The target was a WYL domain-containing protein from Pirellulaceae: MNRIKSSQQASSRSHAISRVRQQVSKAMRDPDRWVIRITYRDADGVVTDRRVSPTRWKNDYLFRALCTGRGDHRQFDIRRIESIKLDNAADVLMHEGVIKK

The starting nanobody, numbered sequentially along its chain, was: EVQLQASGGGLVQPGGSLRLSCAASGITLSDYVVSWYRQAPGKQREVVATILSRYITDYQDSVEGRFTISRDMAKNTVYLQMNSLKPEDTAVYFCNAVGLFDDDEEYWGQGTQVTVSS

Backbone model:
Amino acid sequence: MNRIKSSQQASSRSHAISRVRQQVSKAMRDPDRWVIRITYRDADGVVTDRRVSPTRWKNDYLFRALCTGRGDHRQFDIRRIESIKLDNAADVLMHEGVIKK
Amino acid sequence: EVQLQASGGGLVQPGGSLRLSCAASGITLSDYVVSWYRQAPGKQREVVATILSRYITDYQDSVEGRFTISRDMAKNTVYLQMNSLKPEDTAVYFCNAVGLFDDDEEYWGQGTQVTVSS
């Protein structure tokens, strides 16, 4: 019953991952308008909630992003994203501006 | 040995509901992309729904809003809840698992027949 990857199954997994990639890329292309809010499962299984501004792809799965509010760059694997939502970057910038002292 | 055990098919009237189950042994499904496929007589096998992670799912347009794919990690089982069933949903349904990090790793379950007929 087990088979080497078929073109249709490869297309299905690739399609699902491509949709996540497209959301990341959308925020990357228009960082003044979009950030992403993700829940992310690290290699140790710890899940965190983050809002990040993607800056560049390293390869088909790995991207780098600025963690909002701290300025740190970190690397993320789209296969480890548990949920993803595009958020309005203006709300993040406006919130940071209001909090500034 | 890796096994995917699909079940839950049956005969149902239009508008009815069924829940298919795909129970796995020998692998932990959270490390796999799991899909339900279906094949109607005389047609090519087609993907119906895919679950990449707990909240990231993808559906064929014709079933979106009616079918829900979900995962129970405690039972190592993926489900397909099929609501508002139509005669065109009649097919043999198969579950499939592909490695999340290794797309050369692939397993198929046996088919389960779904028949929607008045």

All structures and binding effects described here came from computation, and none was measured.

The first step combined S30Q, V33D and N96Q in the binder. In CDR1, S30 had only grazed target R41 and V33 had rested against target R13, while N96 in CDR3 had hydrogen-bonded to target Q9. Modeled together, the edits appeared to impair binding severely. No reliable bound structure emerged. Placing a charge at a packed valine site may have been costly, but the blame could not be assigned to any one edit. The starting design remained the baseline.

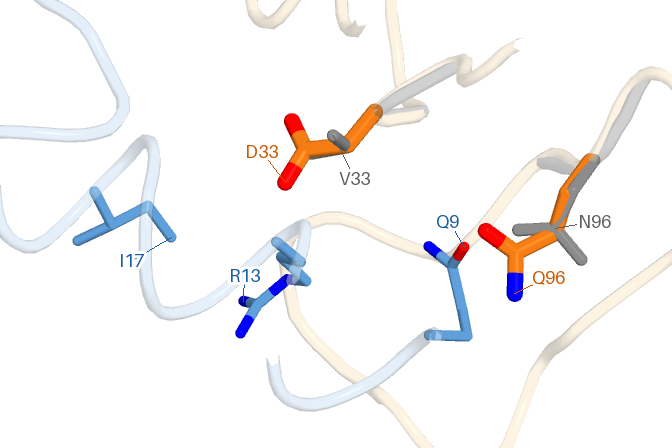
Binder edits V33D and N96Q are overlaid on the earlier pose near target Q9, R13 and I17, with old side chains gray, new ones orange and target residues blue. These views use one predicted model apiece and draw its polar contacts as dashes; the text follows the consensus of the predictions, so the two can differ.

The next step made V33F alone, replacing the CDR1 valine that lay against target R13. Versus the baseline, this variant was predicted to bind far worse. It could not be placed on the target with confidence and was dropped. Phenylalanine is hydrophobic like valine but much larger, so the space beside R13 probably suited a small nonpolar side chain.

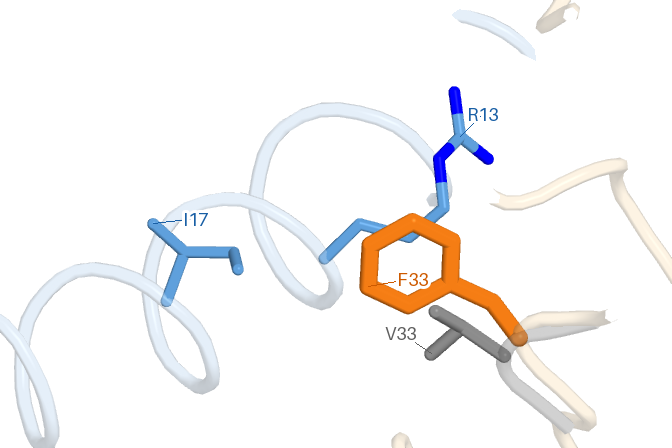
Binder edit V33F is shown with target R13 and I17.

In CDR2, L52M replaced a leucine that sat against A16 and I17 on a target helix. Once it was introduced, what the prediction showed was tighter binding. Methionine kept both contacts, while the backbone of binder R54 gained a hydrogen bond to target E82 and binder V47 lost touch with target S12. The flexible, unbranched side chain may have fitted this hydrophobic surface more comfortably. L52M entered the baseline.

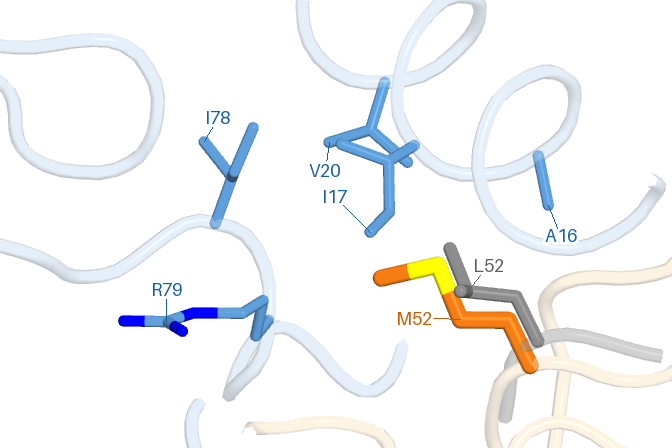
Binder edit L52M is shown among target A16, I17, V20, I78 and R79.

D103L changed a CDR3 aspartate that lay against target R13 and formed a salt bridge with it. The bottom line on this edit was much poorer predicted binding. With no trustworthy complex to inspect, the reason was uncertain. Leucine gave up the charge pairing and presumably offered nothing in fit or loop shape to compensate. The baseline kept its aspartate.

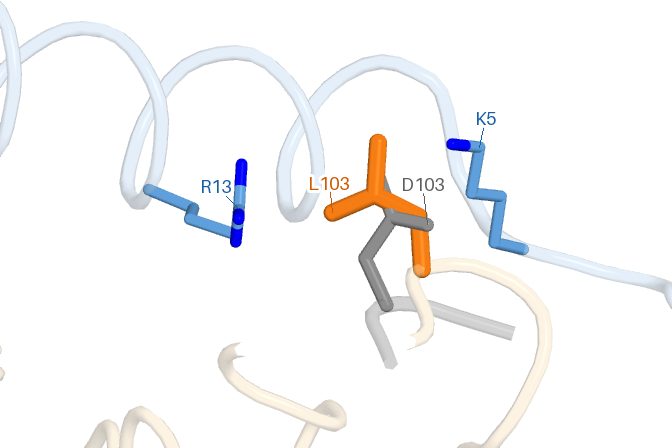
Binder edit D103L is shown with target K5 and R13.

Another step joined D58Y, F101Q and D103Q. In CDR2, D58 had hydrogen-bonded to target H15 and formed a salt bridge with target R19. In CDR3, F101 had leaned on target R79 and R80, and D103 had paired with target R13. Basically, the combination pushed predicted binding sharply downward. It yielded no dependable pose and was discarded. Losing charge pairs and an aromatic contact at once may have removed too much, though the individual costs could not be separated.

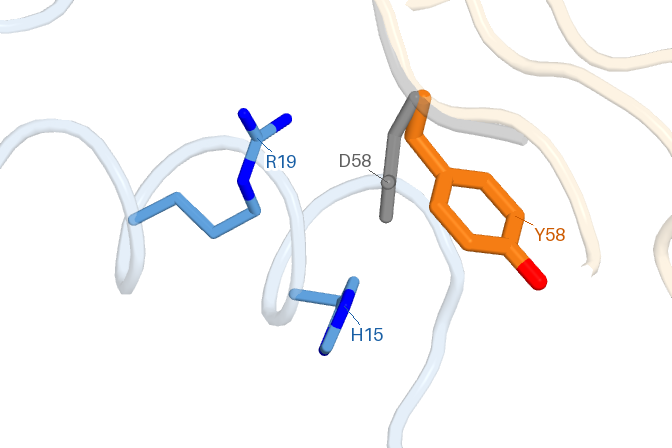
Binder edit D58Y is overlaid on the earlier pose beside target H15 and R19.

F101V then changed only the CDR3 phenylalanine that lay against target R79 and R80. With this edit, the binder was expected to bind far less tightly. No convincing complex formed in the model, and F101 stayed. An aromatic ring offers a broad face to arginine side chains, and the short valine probably could not cover the same surface.

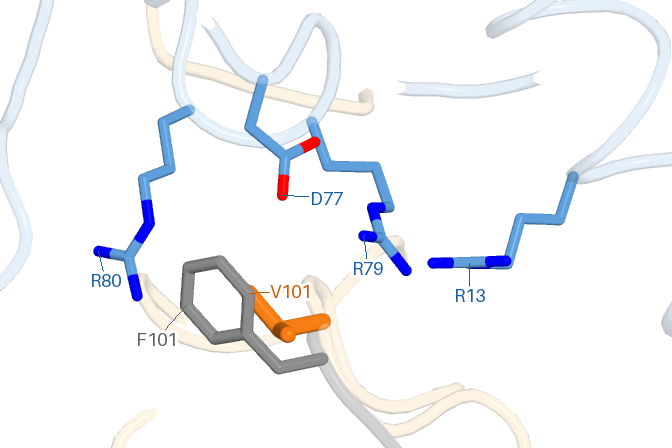
Binder edit F101V is shown with target R13, D77, R79 and R80.

I56D replaced the CDR2 isoleucine nestled against target V20, I81, E82 and S83. What was modeled here appeared to weaken binding greatly. The variant had no reliable placement and was set aside. Aspartate would have brought a negative charge next to hydrophobic V20 and I81 and acidic E82, a likely mismatch with both kinds of neighbor.

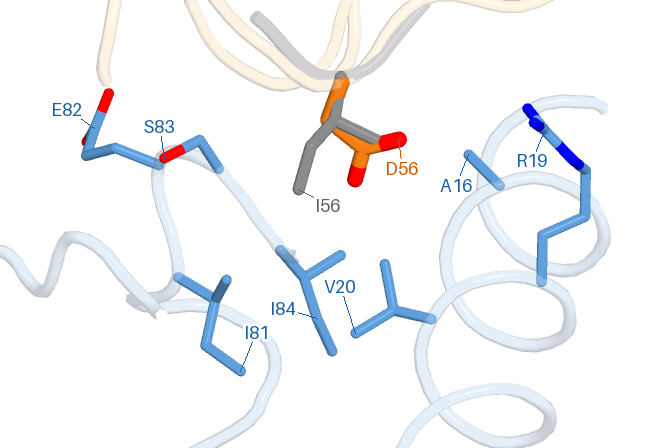
Binder edit I56D is overlaid on the earlier pose near target V20, I81, E82 and S83.

The following step combined I56A with the CDR3 edits V98L and L100K. I56 had occupied the patch around target V20 and I81, and V98 had touched target R13. L100 had contacted target R79 while its backbone hydrogen-bonded to R13. Against the baseline, the variant was computed to bind far worse. Its pose was too uncertain to read contacts from, and none of the edits was kept. Lost packing at 56, crowding at 98 or a positive charge near the target's arginines could each have contributed.

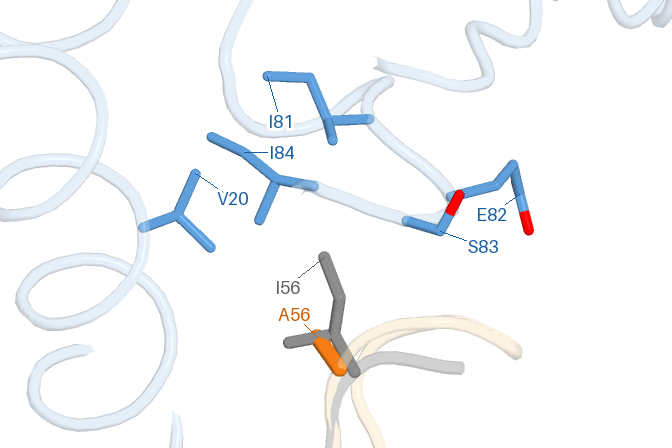
Binder edit I56A is overlaid on the earlier pose near target V20, I81, E82, S83 and I84.

M52N exchanged the CDR2 methionine that covered target A16 and I17. When asparagine went in, the prediction was much looser binding. No credible bound arrangement was found, so methionine stayed. Since both leucine and methionine had made contact here, the site probably called for a fairly long nonpolar side chain, whereas asparagine is short and polar.

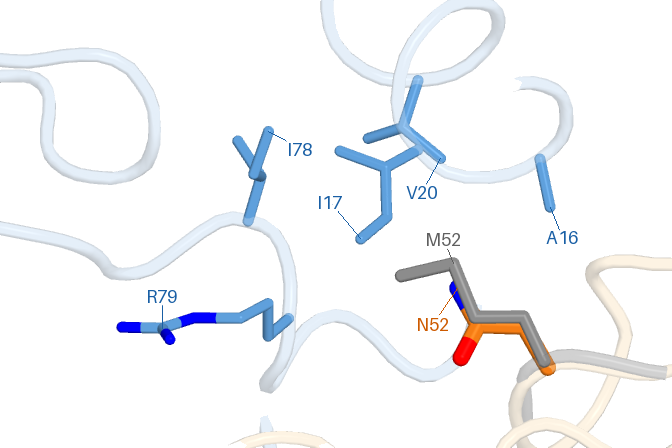
Binder edit M52N is overlaid on the earlier pose near target A16, I17 and V20.

S53G removed the side chain of a CDR2 serine that touched target E82 and hydrogen-bonded to the backbone of target I81 and E82. The bottom line on S53G was improved predicted binding. Glycine only brushed those residues, so the contacts did not explain the gain. One possibility was that its wider range of backbone angles eased strain in the loop. S53G joined L52M in the baseline.

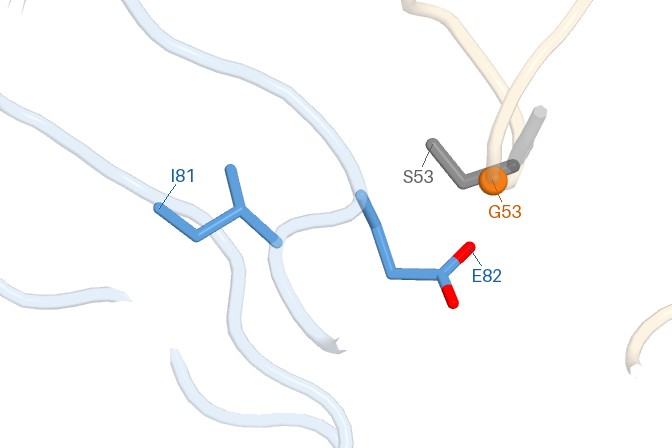
Binder edit S53G is shown with target I81 and E82.

I56A was next made on its own, shortening the isoleucine that contacted target V20, I81, E82 and S83. In essence, it drove computed binding steeply downward. The backbones of A56 and binder R54 hydrogen-bonded to the backbone of target E82, but the side-chain packing at 56 was gone. Those bonds apparently could not make up for the lost hydrophobic contact, and isoleucine was retained.

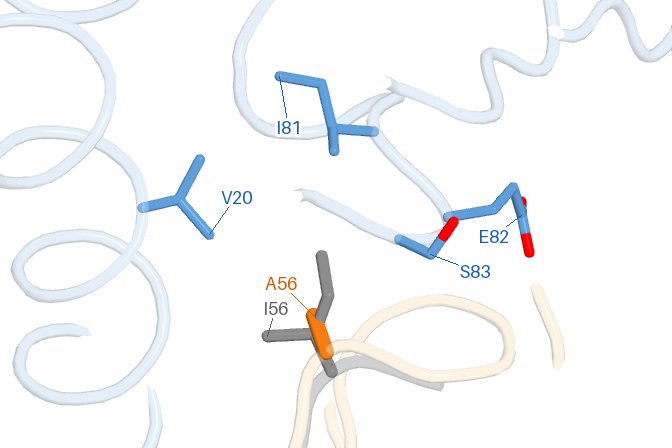
Binder edit I56A is shown with target V20, I81, E82 and S83.

The next step brought together L29F, D58I and D103P. L29 in CDR1 had made no lasting target contact. D58 had hydrogen-bonded to target H15 and formed a salt bridge with target R19, and D103 had formed one with target R13. With these edits, the binder was expected to bind more tightly.

F29 still had no stable contact, I58 lay against target H15, A16 and R19, and P103 rested on R13. Binder R54 also gained a backbone-to-backbone hydrogen bond with target E82. Nonpolar packing at 58 may have outweighed the lost charge pairing, and proline may have stiffened CDR3 in a way that leucine could not. No edit was isolated, so the credit belonged to the set, and all three entered the baseline.

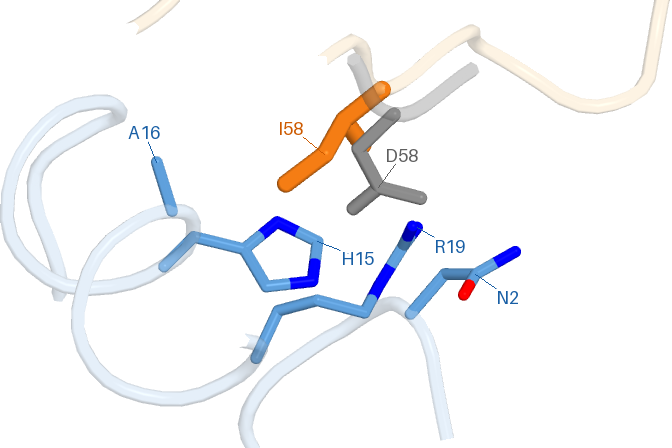
Binder edit D58I is shown with target N2, H15, A16 and R19.

Y55T replaced a CDR2 tyrosine that touched target S83 and shared a backbone-to-backbone hydrogen bond with target E82. As modeled, it appeared to leave binding about the same. Threonine preserved both interactions. Nearby, binder R54 traded a hydrogen bond to E82 for packing against it, and binder M52 lost a contact with target V20. Position 55 seemed to work mainly through its backbone, making the ring dispensable. Without a clear gain, the baseline kept tyrosine.

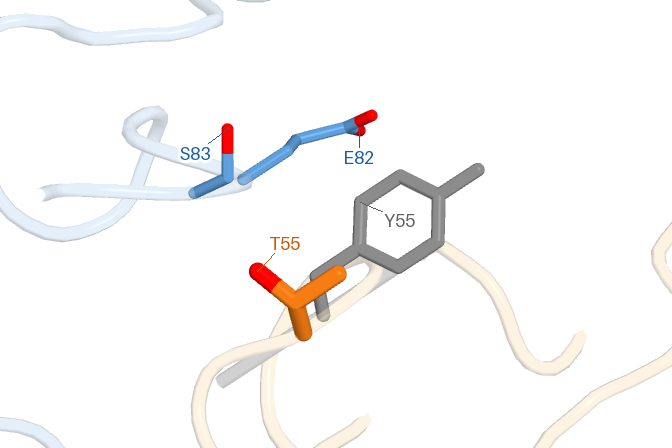
Binder edit Y55T is shown with target E82 and S83.

D31R reversed the charge of a CDR1 aspartate that formed a salt bridge with target R41. Versus the baseline, it was predicted to bind worse. The new arginine found no lasting partner, and the backbone of binder S30 lost its hydrogen bond to R41. Repulsion between like charges probably loosened this part of the interface, and the edit was not carried forward.

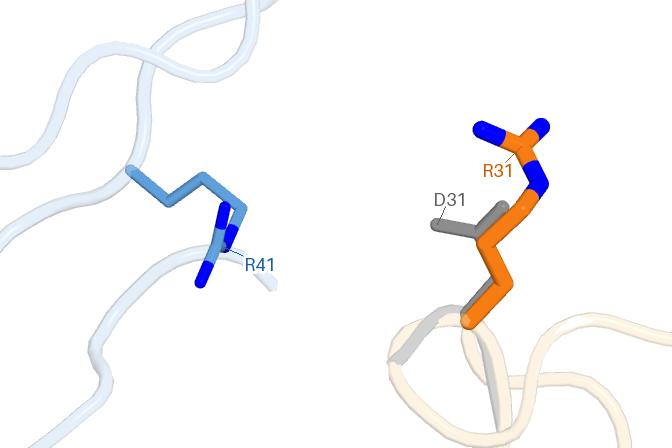
Binder edit D31R is shown with target R41.

I56L, N96Y and F101D were then made together. I56 had sat against target V20 and I81 through S83, N96 had only skimmed target S12, and F101 had lain on target R79 and R80. Once the edits were introduced, what the model showed was far looser binding.

L56 kept its packing only with V20, alongside a backbone hydrogen bond to E82. Y96 reached target Q9, and D101 formed salt bridges with R79 and R80. Binder Y37 and W108 gained contacts with target Q8 and Q9, respectively, while binder S35 and T50 lost target S12 and binder M52 lost V20. The binder may have shifted, with the new interactions failing to repay the lost ones. No single edit could be blamed, and the baseline stood.

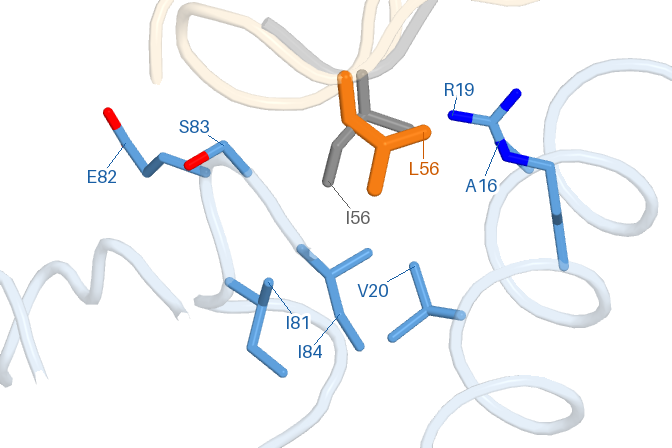
Binder edit I56L is shown among target A16, R19, V20, I81, E82 and S83.

I56T put threonine in place of the isoleucine that contacted target V20, I81, E82 and S83. The bottom line was much poorer computed binding. Only the contact with V20 survived, and the edit was rejected. Threonine branches near the backbone as isoleucine does, but is smaller and more polar. Together with the alanine and aspartate results, this suggested that the site depended on nonpolar bulk.

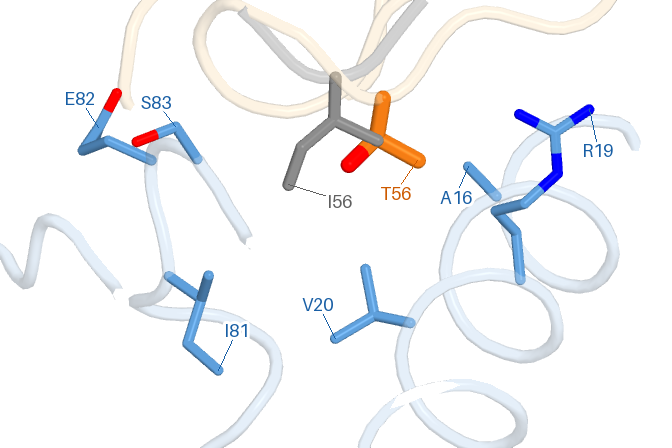
Binder edit I56T is shown among target A16, R19, V20, I81, E82 and S83.

The best design overall carried L29F, L52M, S53G, D58I and D103P. It had a confidently modeled interface and was predicted to bind far better than the starting nanobody.

Its sequence was: EVQLQASGGGLVQPGGSLRLSCAASGITFSDYVVSWYRQAPGKQREVVATIMGRYITIYQDSVEGRFTISRDMAKNTVYLQMNSLKPEDTAVYFCNAVGLFDPDEEYWGQGTQVTVSS

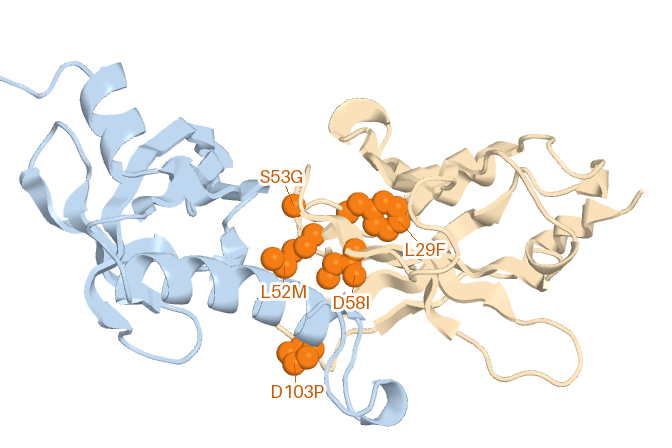
The whole final complex is shown with the target pale blue, the binder pale orange and the side chains that differ from the start as orange spheres.

The predictions favored a binder that covered the target helix from H15 to V20 with hydrophobic CDR2 side chains: methionine at 52, isoleucine at 56 and, as part of a combined step, isoleucine at 58. Beside them, they favored glycine at 53, while the backbones of 54 and 55 hydrogen-bonded to target E82 and position 55 accepted either tyrosine or threonine.

The target's arginines called for different partners. R41 was best served by an acidic residue at binder position 31, and R79 and R80 by an aromatic ring at 101. Target R13 was held by binder V33, V98 and P103, along with the backbones of G99 and L100, so an arginine did not always need an opposite charge. For predicted binding, the things to avoid were small or polar residues at 56, a short polar one at 52, a bulky ring at 33, a positive charge at 31, leucine at 103 and loss of the ring at 101.